# A nanobody against a helical face of a Streptomyces DUF6415 protein

How does a binder grip a surface that offers so little to hold? This site, on a DUF6415 family natural product biosynthesis protein from Streptomyces, was mostly helical and rich in alanine, with charged side chains scattered among the small nonpolar ones.

The target sequence: MARADGTNSTLPVDVTLISETVSTALESREGTPDRATCETWYRWLAGHLALLAPIAVEQAPRWRDPQRTLLVEATAASVTRALADGLPADRHAAYVYVQELARECRGLLGLVLDQPRDGQ

The starting nanobody: EVQLVESGGGLVQPGGSLTLSCAASGSISNMIILAWYRQAPGKKRELVAGILGNVFTVYMDSVKGRFTISRDNAKNSVYLQMNSLRAEDTAVYYCAAIEIVGGRPSRYWGQGTLVTVSS

Every structure and outcome here came from a computer prediction, and none was measured in an experiment. Residues are numbered sequentially along each chain, without an antibody numbering scheme.

## The three binding loops

The first mutant changed Ile32 to Phe and Ile33 to Tyr in CDR1, and Arg104 to Lys in CDR3. It was a far poorer predicted binder than the start. The isoleucines had rested on the target's Ala50, Thr80 and Leu83, while Arg104 had lain against the like-charged target Arg43. The mutant could not be placed reliably. Aromatic rings may have been too bulky, but no single substitution could be blamed.

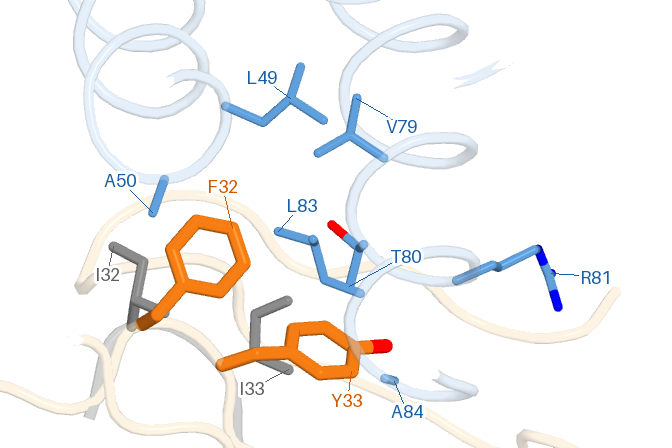
Ile32 to Phe and Ile33 to Tyr, laid onto the earlier pose, with old side chains gray, new ones orange, and target residues including Ala50, Thr80 and Leu83 blue. Only one of the repeated predictions is pictured each time, with dashes for its possible hydrogen bonds; the discussion ignores those that don't recur across predictions.

With Phe56 to Ile in CDR2, computed binding went down. The ring had spanned the target's Val57, Glu73, Ala76 and Ala77, and without it the binding geometry became uncertain. A shorter, branched side chain probably could not cover that patch.

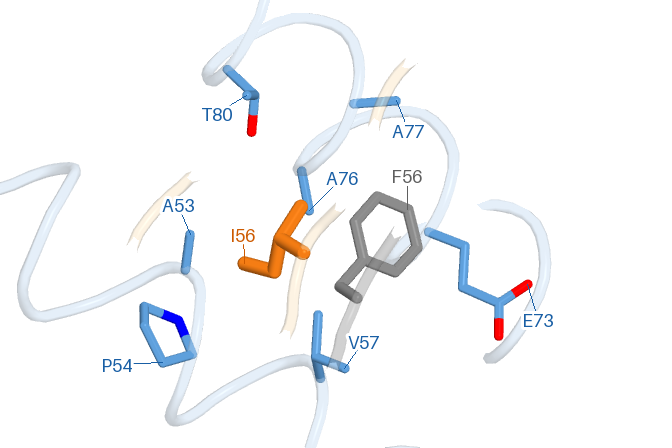
Phe56 to Ile beside target Val57, Glu73, Ala76 and Ala77.

Three CDR3 substitutions, Gly103 to Trp, Pro105 to Trp and Arg107 to Ile, were predicted to destabilize the complex greatly. Gly103 had grazed target Arg43, Pro105 had leaned on it, and Arg107 had hydrogen-bonded to the backbone of target Leu83 and Ala84. No dependable arrangement emerged. The added bulk could have been responsible, as could isoleucine's inability to make those bonds.

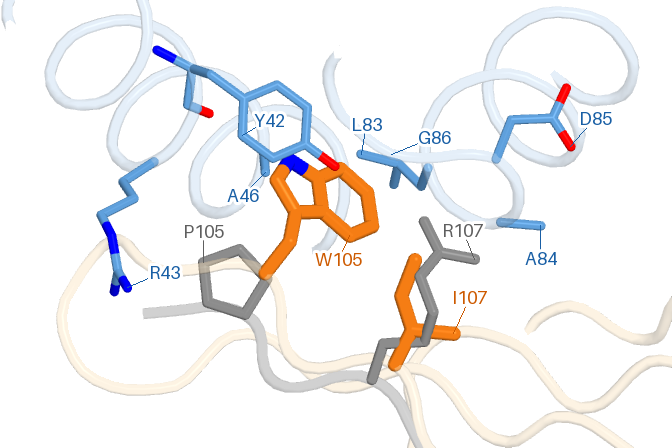
Pro105 to Trp and Arg107 to Ile, laid onto the earlier pose near target Arg43, Leu83 and Ala84.

Changing Phe56 to Ser was expected to give a much weaker binder. The ring's contacts around target Val57 and Ala76 gave way to an unresolved interface. Small, polar serine cost more than isoleucine had, suggesting that nonpolar coverage mattered here.

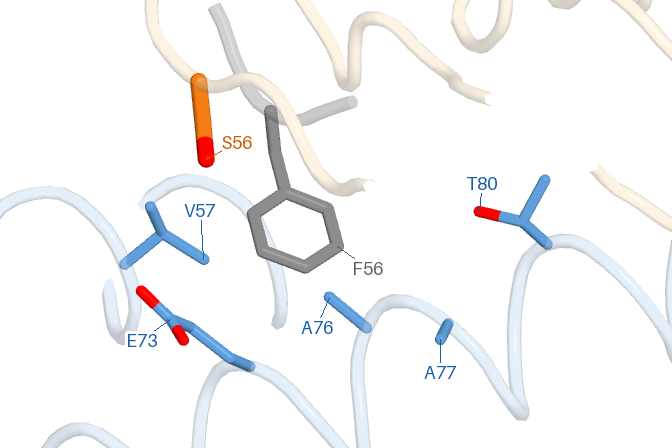
Phe56 to Ser facing target Val57, Glu73, Ala76 and Ala77.

With Ile98 to Val in CDR3, computed binding went up sharply, and this mutant became the running best. Isoleucine had pressed against target Ala84, whereas valine only brushed that residue and its neighbor Leu83. Elsewhere, binder Val55 gained contact with target Pro54. Removing one carbon may have let the whole nanobody settle more comfortably.

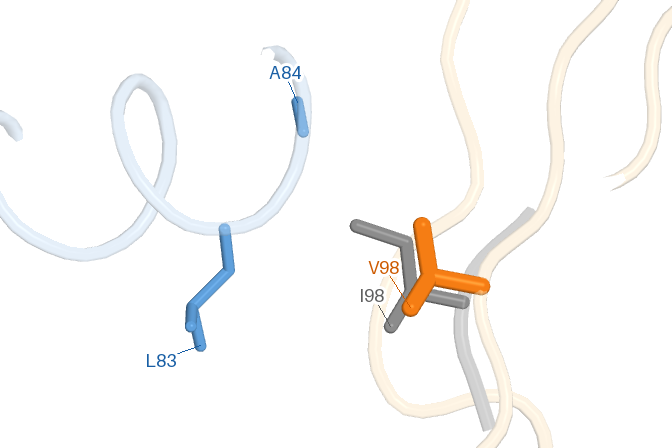
Ile98 to Val next to target Leu83 and Ala84.

## CDR2 and the neighboring CDR3 rim

On that Val98 background, Gly50 to Asn in CDR2 made a far poorer predicted binder. Glycine had just reached target Thr80, and the mutant had no trustworthy placement. An amide buried there might have lacked hydrogen-bond partners.

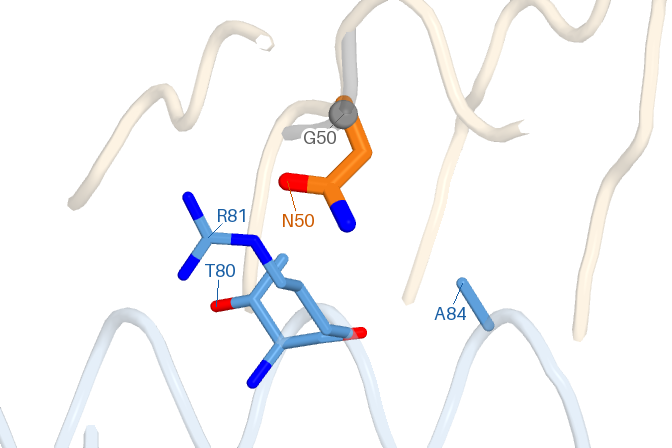
Gly50 to Asn, laid onto the earlier pose near target Thr80, Arg81 and Ala84.

Combining Ile51 to Asn, Leu52 to Tyr and Phe56 to Ile sent computed binding steeply down. Ile51 had been marginal, but Leu52 had covered the target's Ala53, Pro54 and Thr80, beside the patch under Phe56. The new contacts could not be established. Isoleucine at 56 had already been unfavorable alone, so it plausibly contributed.

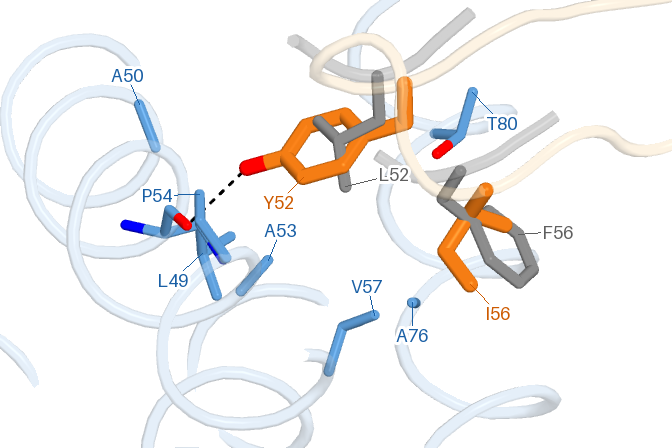
Leu52 to Tyr and Phe56 to Ile among target Ala53, Pro54, Val57 and Thr80.

Pro105 to Gln in CDR3 left computed binding essentially unchanged and was not kept. The contact at this position moved from target Arg43 to target Tyr42. Binder Arg104 also left Arg43, losing both its packing and a close approach of like charges, effects that may have cancelled.

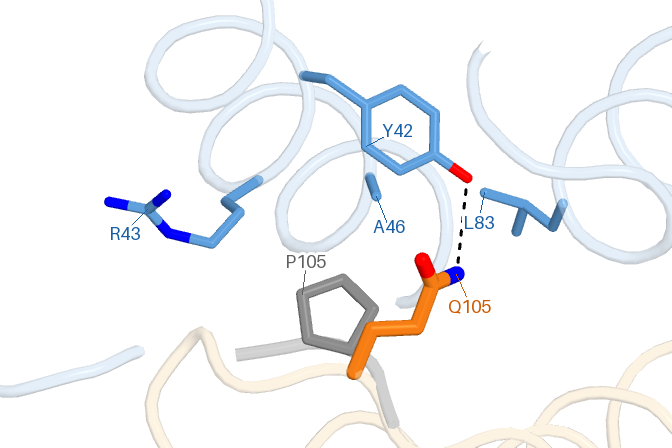
Pro105 to Gln near target Tyr42, Arg43 and Ala46.

In CDR2, Tyr59 to Arg was predicted to destabilize the complex. Both residues only skimmed target Arg81, so the contacts did not explain the loss, although repulsion between the arginines was a possibility.

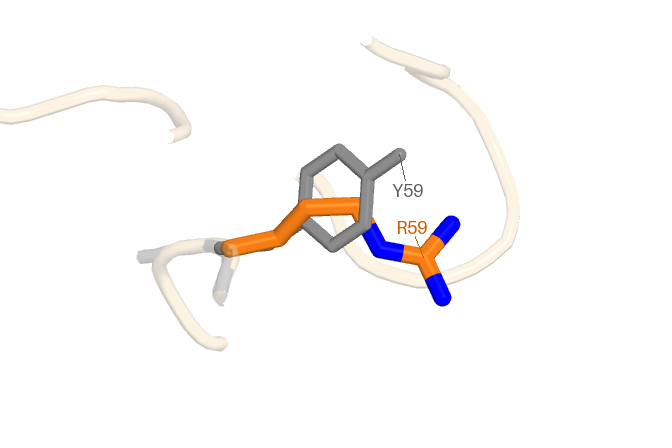
Tyr59 to Arg, with no target residue close enough to be drawn.

The Phe56 to Met mutant was expected to be a much weaker binder. Methionine still reached the target's Val57, Glu73 and Ala76, but missed Ala77. In CDR3, Ile100 picked up target Ala50 and Pro105 picked up target Ala46, while Arg104 stopped packing against target Arg43. Hydrophobicity alone seemed insufficient at 56, where a flat, rigid ring probably fitted better than a flexible chain.

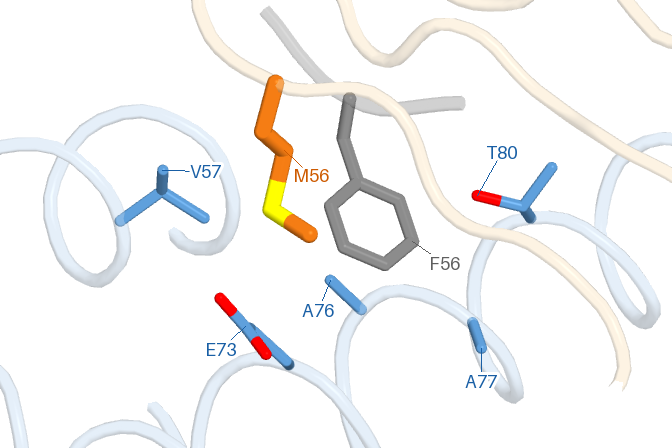
Phe56 to Met against target Val57, Glu73, Ala76 and Ala77.

Together, Ile51 to Ser, Val55 to Trp and Ile100 to Thr made a far poorer predicted binder. Position 51 kept its faint contact with target Thr80. Val55 had met the target's Pro54, Val57 and Glu58, yet the larger tryptophan met only Pro54. Thr100 lost isoleucine's hold on target Ala46, and Phe56 slipped off target Val57. Thinner packing in both loops was the likely cause.

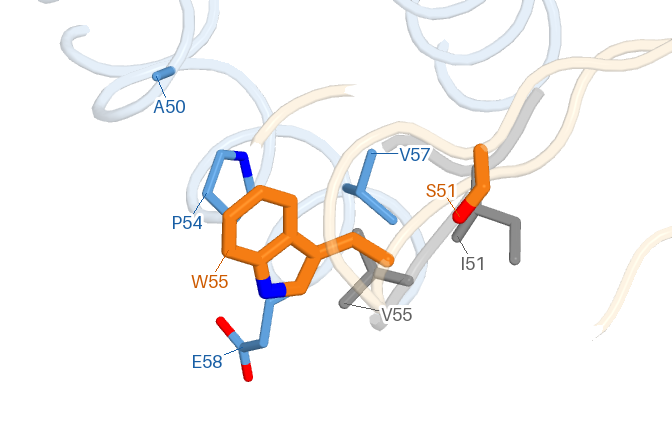
Val55 to Trp and Ile51 to Ser, with target Pro54, Val57 and Glu58.

Shortening Val58 to Ala in CDR2 was predicted to destabilize the complex severely. Valine had sat on target Ala77 and Thr80, and the mutant found no convincing position. Alanine presumably fell short of those small helix residues.

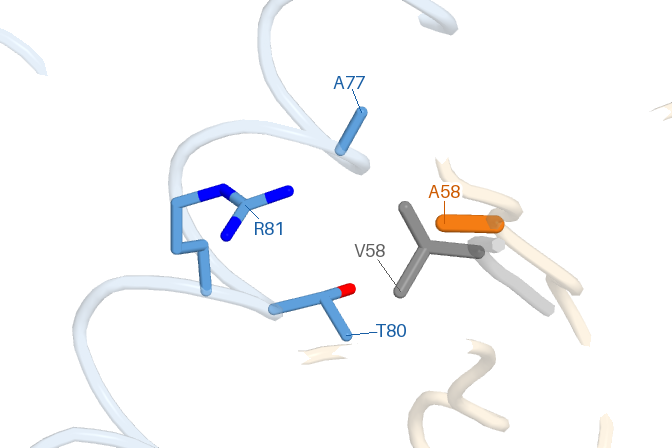
Val58 to Ala beside target Ala77, Thr80 and Arg81.

## The helix end and the loop tips

With Arg107 to Gly in CDR3, computed binding went far down. Arginine had donated hydrogen bonds to the backbone of target Leu83 and Ala84, at a helix end where carbonyls typically lack helical partners. Glycine had no side chain to cap them, and the interface became ill defined.

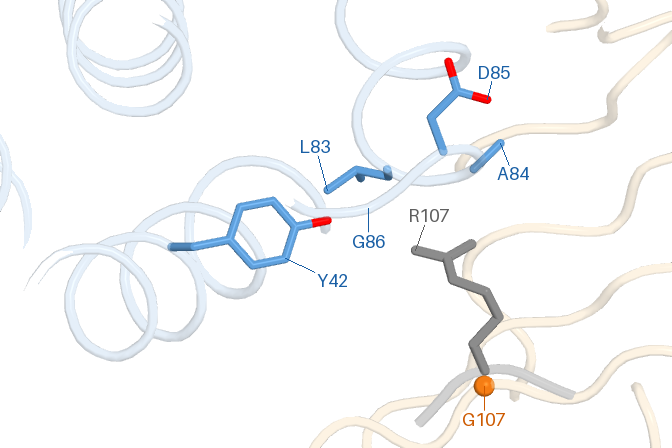
Arg107 to Gly, laid onto the earlier pose near target Leu83, Ala84 and Asp85.

Changing Arg107 to Tyr was expected to give a much weaker binder as well. The nanobody adopted a different orientation, with tyrosine on target Pro54 and Val57, away from the helix end. Size apparently could not replace arginine's hydrogen bonding.

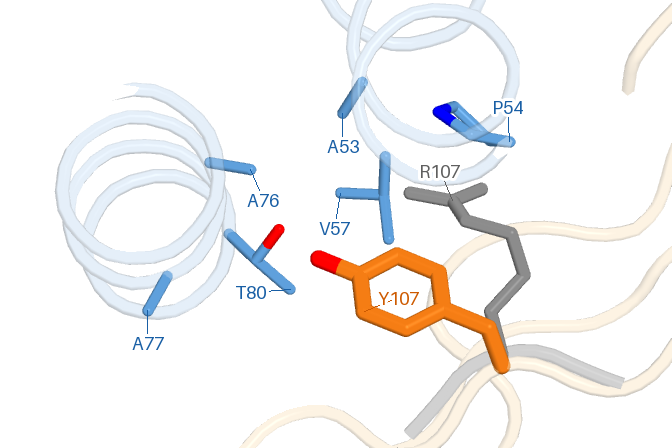
Arg107 to Tyr near target Pro54 and Val57, with the old binder laid onto the new pose.

Gly53 to Ser in CDR2 gave a poorer predicted binder. Glycine had made no consistent contact and serine merely grazed target Pro54, so contacts offered little explanation. The turn may have depended on glycine's backbone freedom.

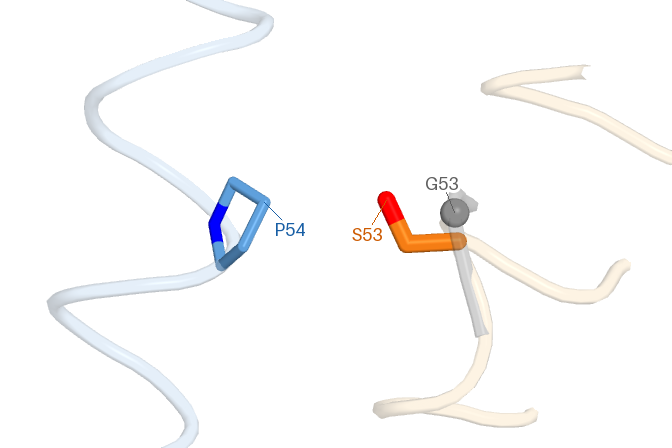
Gly53 to Ser near target Pro54.

Ile33 to Val in CDR1, with Gly103 to Glu and Pro105 to Ile in CDR3, was predicted to stabilize the complex, and all three joined the running best. Val33 kept target Thr80 and Leu83 but released Ala84. Where glycine had brushed target Arg43, Glu103 lay against target Trp44 and hydrogen-bonded to it. Ile105 retained proline's contact with target Arg43 and added Tyr42.

Nearby, binder Arg107 traded its bond to target Ala84 for one to target Tyr42, and Arg104 moved off target Arg43. New hydrogen bonds and less charge repulsion could have explained the gain, but no substitution was tested alone.

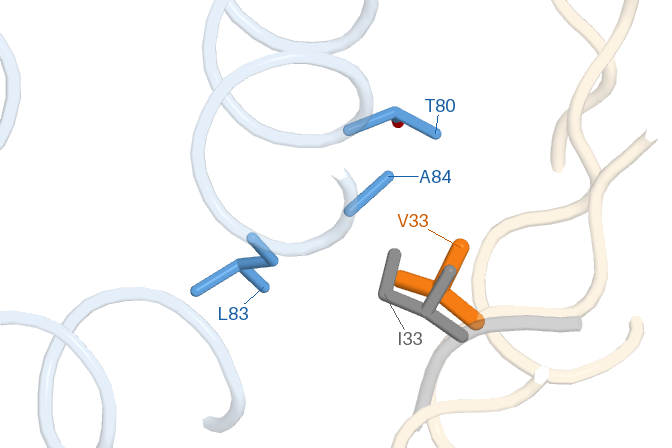
Ile33 to Val beside target Thr80, Leu83 and Ala84.

## The nonpolar face under CDR1 and CDR2

When Gly50 to Leu, Val55 to Leu and Phe56 to Leu were combined, computed binding went down. Leu50 turned glycine's light touch on target Thr80 into packing against Thr80 and Arg81, Leu55 lost target Glu58, and Leu56 kept the ring's partners. CDR3 gained contacts with the target's Ala46, Ala50 and Leu83, but Val33 lost target Leu83 and Val58 lost target Thr80. Position 50 could thus accommodate a side chain, though the overall fit may have been less exact.

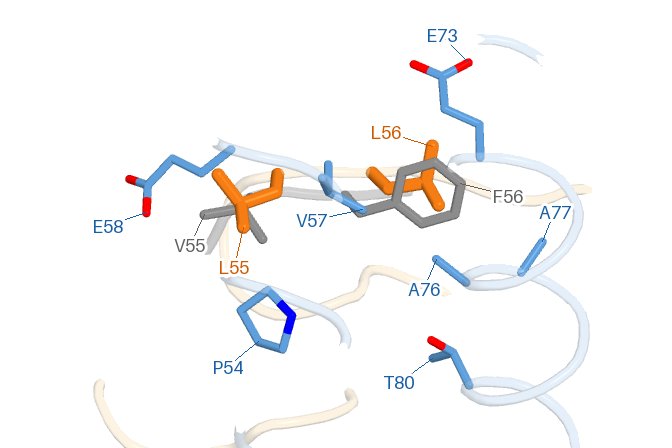
Phe56 to Leu and Val55 to Leu among target Pro54, Val57, Glu58 and Ala76.

Trimming Ile32 to Ala in CDR1 was expected to give a stronger binder, and the substitution was carried forward. Isoleucine had rested on target Ala50, which alanine scarcely reached. Although Val33 lost target Thr80, Ile100 gained target Leu83, Tyr59 formed a backbone hydrogen bond with target Arg81, and Arg107 recovered its bond to target Ala84. As at 98, less bulk seemed to improve the seating elsewhere.

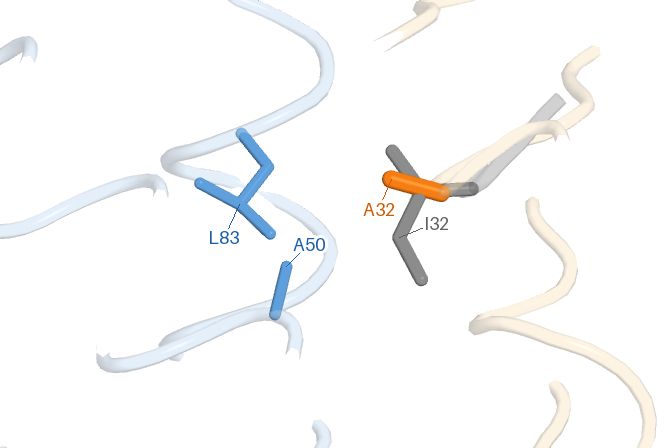
Ile32 to Ala near target Ala50 and Leu83.

Leu52 to His in CDR2 produced a far poorer predicted binder than the running best. Histidine kept leucine's contacts with target Pro54 and Thr80 but lost Ala53. A polar ring was probably ill suited to this largely nonpolar spot between helices.

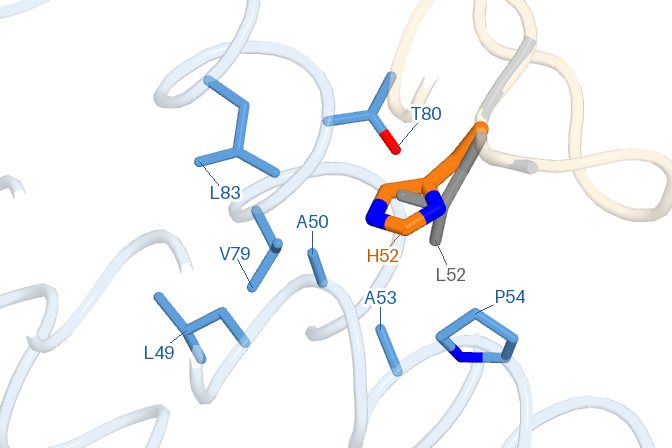
Leu52 to His among target Ala53, Pro54 and Thr80.

## The whole interface

The best design overall carried Ile32 to Ala, Ile33 to Val, Ile98 to Val, Gly103 to Glu and Pro105 to Ile. It was a far better predicted binder than the start, with a confidently modelled interface.

Its sequence: EVQLVESGGGLVQPGGSLTLSCAASGSISNMAVLAWYRQAPGKKRELVAGILGNVFTVYMDSVKGRFTISRDNAKNSVYLQMNSLRAEDTAVYYCAAVEIVGERISRYWGQGTLVTVSS

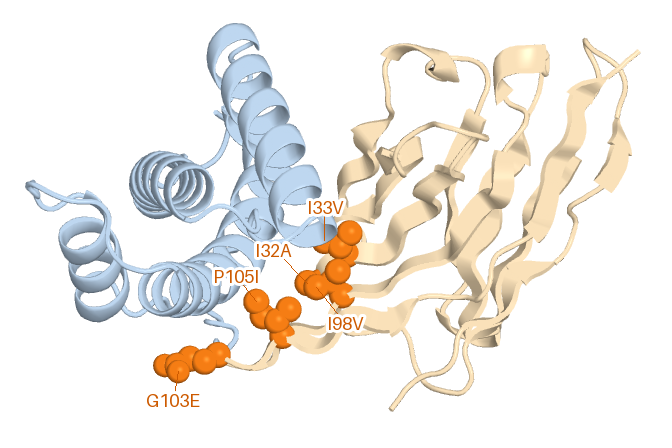
The whole final complex, with the target pale blue, the binder pale orange, and side chains that differ from the start as orange spheres.

The predictions favored a closely fitted nonpolar CDR2: a phenyl ring at 56 over target Val57 and Ala76, leucine at 52 on target Ala53 and Pro54, and valine at 58 on target Ala77 and Thr80. Val55 and, in CDR3, Ile100 extended the packing, though neither was varied alone. At the helix end, they favored arginine at 107, bonded to the backbone of target Leu83 and Ala84. Framework Tyr37 and Leu47 also made contacts but were never varied.

They preferred smaller residues at 32 and 98, facing target alanines, and favored Val33, Glu103 and Ile105 as a set. They argued against replacing Phe56 or Arg107, shortening Val58, putting arginine at 59, or introducing polar side chains at 50, 52 and 53.